# Tuning a helical minibinder against a Comamonadaceae DNA-binding protein

The starting design was an 86-residue minibinder that laid its first two helices against a DNA-binding protein from Comamonadaceae.

Target: MSIDQNGEQAKASPSLDLETRTTIDTATAAFYFSRRPKTLNKWAVYGSGPLQPIRINGRLAWNVAEIRTILAGGSQ

Starting binder: MSEAERIVERAVLYMGAAESSEQAEDFIEISQDLQAKFGGEDARIRRMIEELIEKYEAQKRELERAERRARRAARRGRSSGQSQSQ

Co-folded model of the target and the binder:
Amino acid sequence: MSIDQNGEQAKASPSLDLETRTTIDTATAAFYFSRRPKTLNKWAVYGSGPLQPIRINGRLAWNVAEIRTILAGGSQ
Amino acid sequence: MSEAERIVERAVLYMGAAESSEQAEDFIEISQDLQAKFGGEDARIRRMIEELIEKYEAQKRELERAERRARRAARRGRSSGQSQSQ
């Protein structure tokens, strides 16, 4: 049985324009990129992709301003 | 330092502690991919990747237990509204 079919309904983050946090977790960053979190985890491990995270207290953190730049500018 | 060493060291640095069983599973799969790509190049690199896999397999099991416990509690007990609204 799929227990978490609606486990958290992917807690809707605010739109990127309304995001006030400086850094966000992988799940939220993936939501903004319309990618699976696994994709962003691969970016971090391989040093690939348009964005690299930093580590804060053993967790990956993604810079929101950088995400905005990538998505708005279309550059890497 | 070889490309394989740089990538594996980066994985050790960035994957850290998994926060959910889903993330632990992602880290296992990424580590298995590293093993397929680089595990044959050097015994030291192979060992480092094996340690990553073992680490995240253990974390996944612990997180699954915690998540299962939380699901049982949510199914049964976050019914505080049920108890009161009766």

Binder helix 1 covered target Ala44, Val45, Tyr46 and Leu60, while helix 2 ran along target Lys38, Asn41, Lys42 and Tyr46. The loop between them reached target Arg59. Nothing here was measured: all structures and effects on binding were computed. Every substitution was made in the binder, on the current lead.

## Design 1: Arg10Val + Asp33Trp

Arg10 hydrogen-bonded to target Gln52 and the Ala44 backbone, and Asp33 to target Tyr46. Predicted affinity fell with this pair, so it was dropped. The binder could not be placed reliably. Losing polar anchors on both helices may explain that, though their effects could not be separated.

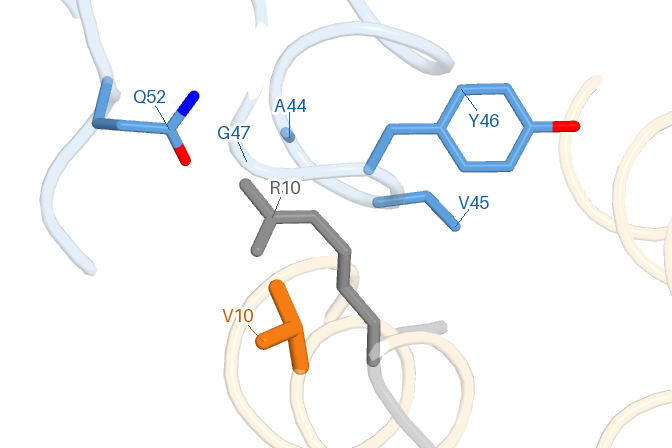
Arg10Val beside target Ala44, Val45, Tyr46 and Gln52, with the old side chain gray, the new one orange and target residues blue. These views use one predicted model apiece and draw its polar contacts as dashes; the text follows the consensus of the predictions, so the two can differ.

## Design 2: Glu19Asp

Glu19, in the loop, formed a salt bridge with target Arg59. Predicted binding held with aspartate, and the lead stayed unchanged. The shorter acid kept the bridge and packed against Arg59, suggesting that exact reach mattered little here.

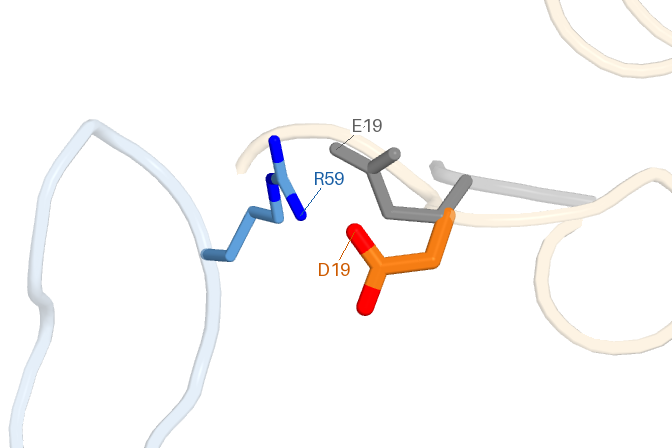
Glu19Asp beside target Arg59.

## Design 3: Ile7Leu + Asp26Leu

Ile7 rested on target Tyr46, and Asp26 on target Lys38. Swapped into the current lead, the two leucines impaired modelled binding and were discarded. No dependable pose emerged. Removing an acid beside a lysine could have hurt, as could reshaping the contact with the tyrosine.

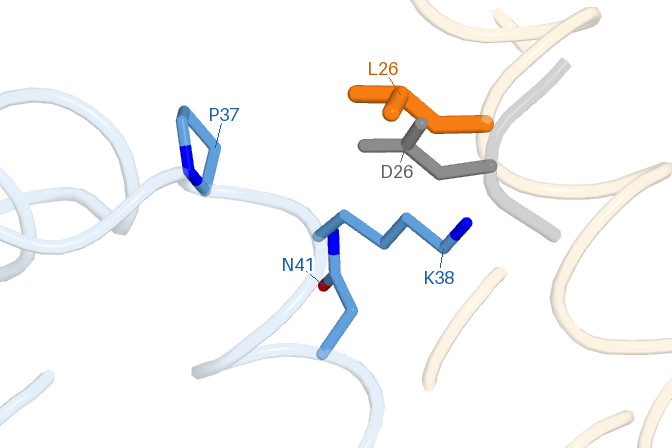
Asp26Leu near target Pro37, Lys38 and Asn41.

## Design 4: Asp33Val

This time Asp33, the hydrogen-bond partner of target Tyr46, changed alone. With valine, the binder was predicted to grip less well, and the starting design remained the lead. The pose was uncertain, but valine's side chain cannot hydrogen-bond, so this position probably needed a polar partner for the tyrosine.

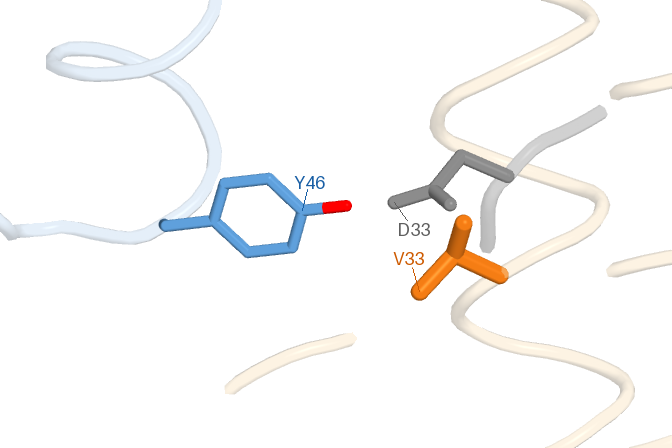
Asp33Val beside target Tyr46.

## Design 5: Leu13Tyr

Leu13, on helix 1, only grazed target Arg55. The tyrosine variant looked like a far better binder in the model and became the current lead. Tyr13 packed against Arg55 and hydrogen-bonded to it through its own backbone, while binder Tyr14 picked up target Pro53. An aromatic ring offers arginine a broad, favorable surface, which likely secured this edge of the interface.

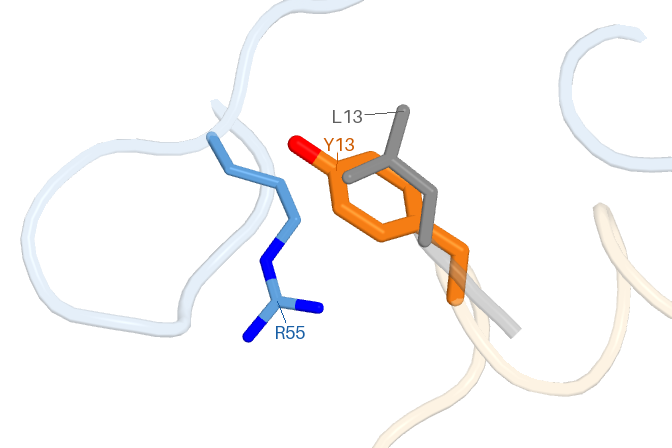
Leu13Tyr beside target Arg55.

## Design 6: Arg10His

In the current lead, Arg10 hydrogen-bonded to target Gln52 and the backbones of Ala44 and Val45, and packed on Val45. Histidine lowered predicted affinity sharply and was not kept. It retained the Ala44 bond and touched Val45 and Gly47, but the other bonds disappeared, and binder Ile7 left target Tyr46. Histidine apparently lacked arginine's reach and spread of hydrogen-bond donors.

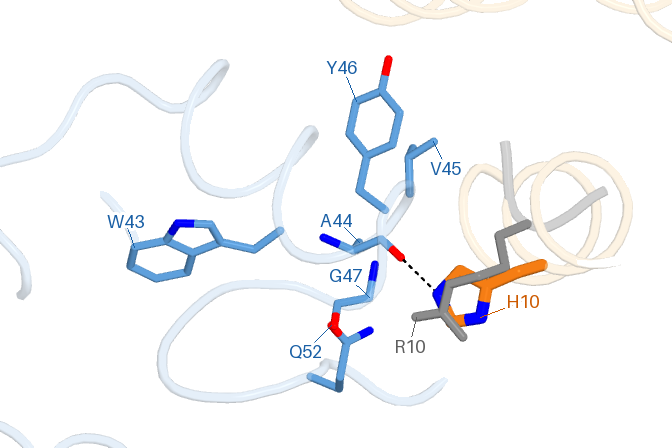
Arg10His near target Ala44, Val45, Gly47 and Gln52.

## Design 7: Glu9Asp + Asp33Glu + Met48Arg

Glu9 and Met48 had no steady target contact, while Asp33 bonded to target Tyr46. Computed binding improved, and all three substitutions were carried forward. Glu33 kept the hydrogen bond, packed on Tyr46 and added a salt bridge with target Lys42. Asp9 and Arg48 stayed out of the interface. The longer acid is a plausible explanation, although it was never tested alone.

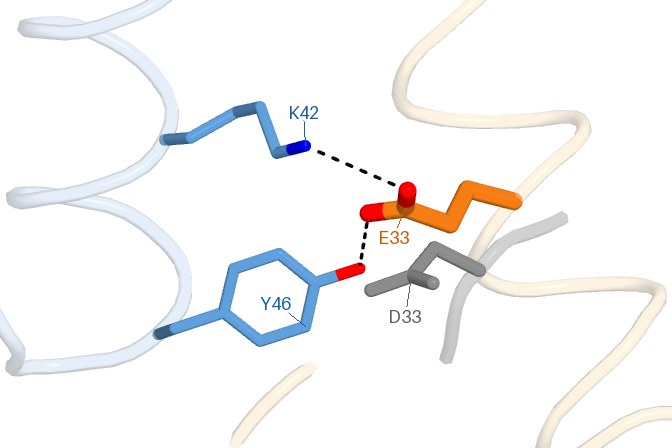
Asp33Glu with target Lys42 and Tyr46.

## Design 8: Ile30Leu

Ile30, on helix 2, packed among target Lys38, Asn41, Lys42 and Val45. Putting leucine there impaired predicted binding, so isoleucine stayed. Leu30 lost Lys38, binder Phe27 came off target Asn41, and binder Glu33 stopped packing on target Tyr46. Since the two side chains are isomers, the site seemed to be selecting for shape.

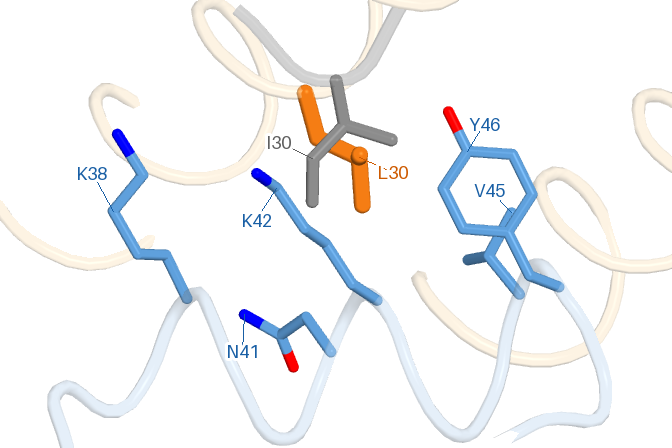
Ile30Leu among target Lys38, Asn41, Lys42 and Val45.

## Design 9: Met1Gln + Glu25Gln

Neither Met1, at the N-terminus, nor Glu25, on helix 2, touched the target consistently. With both glutamines, the binder was expected to grip better, and this became the current lead. Neither made a steady contact, and binder Leu34 lost its packing on target Val45, so the contacts did not explain the gain.

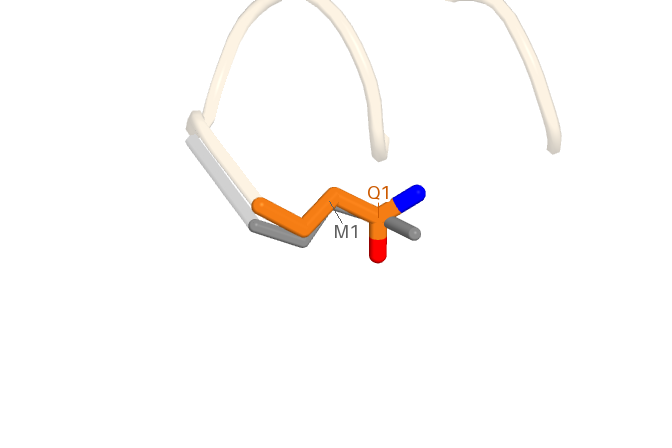
Met1Gln, with no target residue close enough to draw.

## Design 10: Arg10Ser + Ala11Pro + Glu29Lys

Arg10 held its hydrogen-bond network, Ala11 packed on target Val45, and Glu29 formed a salt bridge with target Lys38. The variant looked like a much weaker binder in the prediction and was set aside. The pose shifted: Ser10 had no steady contact, Pro11 only brushed target Arg55, Lys29 hardly met Lys38, and binder Tyr13 let go of Arg55. Lost hydrogen bonds, a proline within a helix and facing positive charges were all plausible causes.

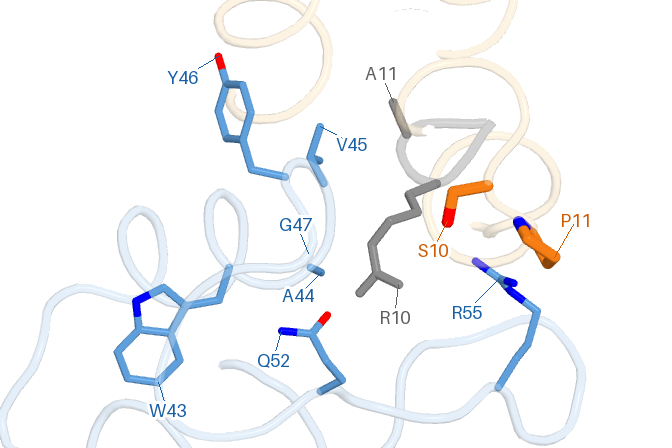
Arg10Ser + Ala11Pro near target Ala44, Val45, Gln52 and Arg55.

## Design 11: Glu41Val

Binder Glu41, on helix 2, had no lasting contact with the target. Valine neither raised nor lowered predicted affinity and was not adopted. It also stayed clear of the interface, which probably explains the tolerance, although binder Ile30 lost its contact with target Val45.

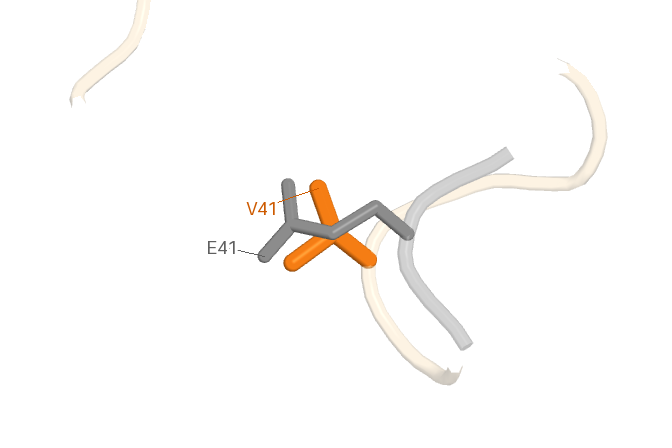
Glu41Val, with no target residue near enough to show.

## Design 12: Phe27Met + Glu29Asp

Phe27 lay against target Asn41, and Glu29 paired with target Lys38. Modelled binding worsened greatly, leaving the lead unchanged. Asp29 kept the salt bridge, whereas Met27 scarcely reached Asn41. That made the missing ring a likely suspect, but the shorter acid could also have contributed.

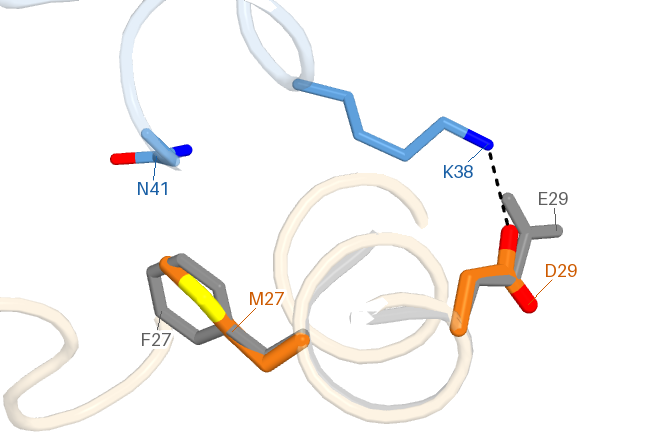
Phe27Met + Glu29Asp beside target Lys38 and Asn41.

## Design 13: Glu19Gln

Glu19 packed against target Arg59 and formed a salt bridge with it. Introducing glutamine did not alter predicted binding, and glutamate was retained. Gln19 kept the packing and made a neutral hydrogen bond instead. Together with the aspartate result, this suggested that a polar partner sufficed.

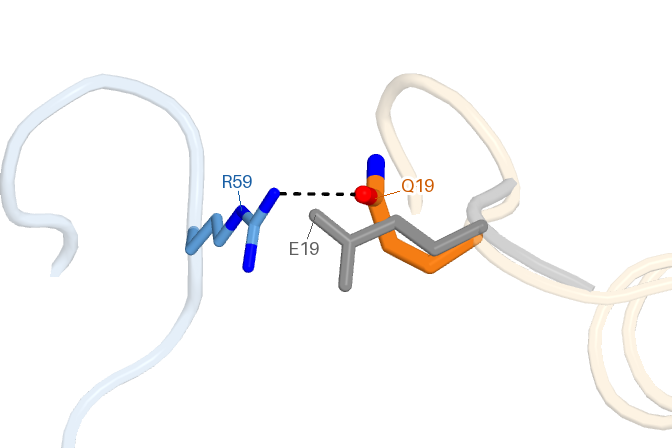
Glu19Gln beside target Arg59.

## Design 14: Ile7Val + Phe27Trp + Leu34Met

Ile7 and Leu34 both rested on target Tyr46, and Phe27 on target Asn41. With these substitutions, the computed grip was far worse, and none was kept. All three positions held their partners, and Trp27 also reached target Leu60, but binder Glu33 lost its hydrogen bond to Tyr46. Repacking may have disturbed that bond, though no single substitution could be blamed.

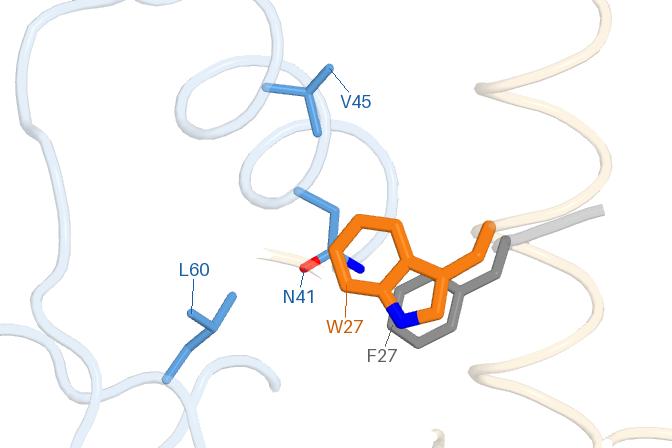
Phe27Trp near target Asn41, Val45 and Leu60.

## Design 15: Arg10Tyr

Arg10 still tied helix 1 to target Ala44, Val45 and Gln52. The tyrosine variant looked much weaker than the current lead in the model and was discarded. Tyr10 merely skimmed Ala44 and Val45. Binder Glu33 gained a salt bridge with target Lys38 but lost its bond to Tyr46. As with histidine, a ring seemed unable to reproduce arginine's hydrogen bonding.

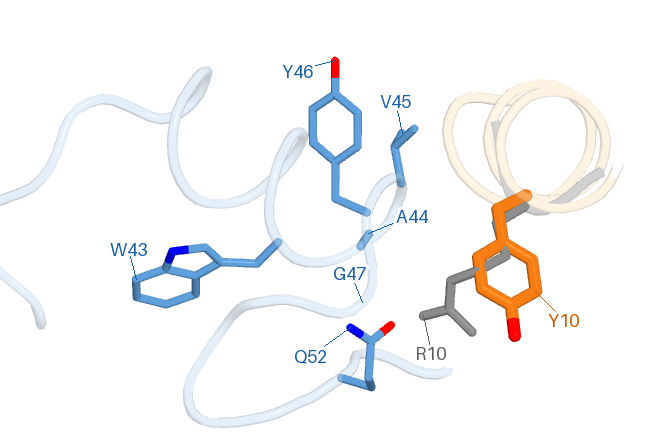
Arg10Tyr near target Ala44, Val45 and Gln52.

## Design 16: Tyr13Gln + Ser85Ala

Tyr13 packed on target Arg55 and bonded to it through its backbone, while Ser85, near the C-terminus, had no steady contact. The pair lowered predicted affinity and was dropped. Gln13 still packed on Arg55 but lost the bond, and binder Tyr14 traded target Pro53 for Arg55. Ala85 stayed uninvolved, so the result was consistent with a preference for a ring at position 13.

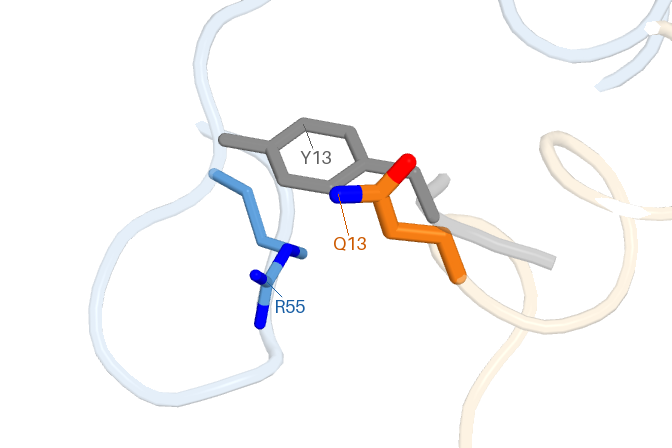
Tyr13Gln beside target Arg55.

## Design 17: Met15Ile

Met15, on helix 1, packed against target Val45. Predicted binding held with isoleucine, and the lead was unchanged. Ile15 gave up Val45, and its backbone bonded to target Arg55. Binder Arg10 lost target Gln52 but gained a bond to the Tyr46 backbone, so gains and losses may have cancelled.

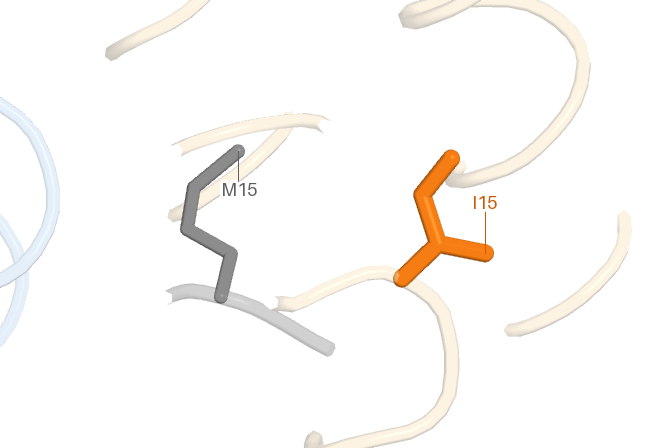
Met15Ile, with the old binder overlaid on the new pose and no target residue close enough to draw.

## The final binder and what the target wants

Design 9 was best overall, with a confidently modelled interface and far better predicted binding than the start. It carried Met1Gln + Glu9Asp + Leu13Tyr + Glu25Gln + Asp33Glu + Met48Arg.

Final binder: QSEAERIVDRAVYYMGAAESSEQAQDFIEISQELQAKFGGEDARIRRRIEELIEKYEAQKRELERAERRARRAARRGRSSGQSQSQ

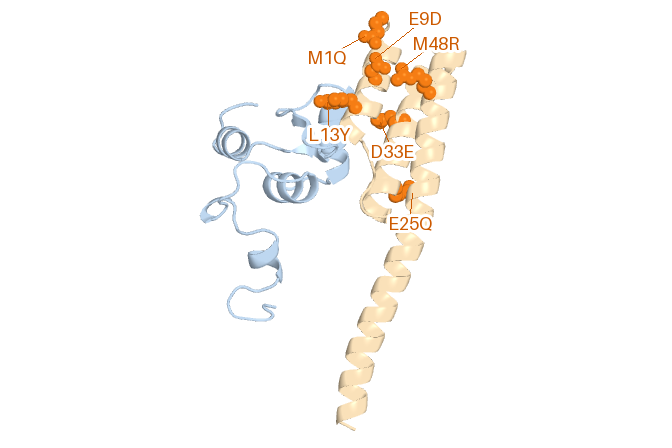
The final complex, with the target pale blue, the binder pale orange and side chains that differ from the start as orange spheres.

On binder helix 1, the predictions favored arginine at 10 to bond with the target's Ala44–Val45 backbone and Gln52, and tyrosine at 13 against target Arg55. On helix 2, they favored isoleucine at 30 and an acid at 33, probably glutamate, which reached both target Lys42 and Tyr46.

Evidence from combined substitutions also supported, less firmly, keeping binder Phe27 against target Asn41, acids at 26 and 29 near target Lys38, and Ile7 and Leu34 around target Tyr46. Binder positions 15, 19 and 41 tolerated the alternatives tried.

The predictions argued against replacing Arg10, making position 33 hydrophobic, or assuming that similar hydrophobic side chains were interchangeable in the closely packed center of the interface.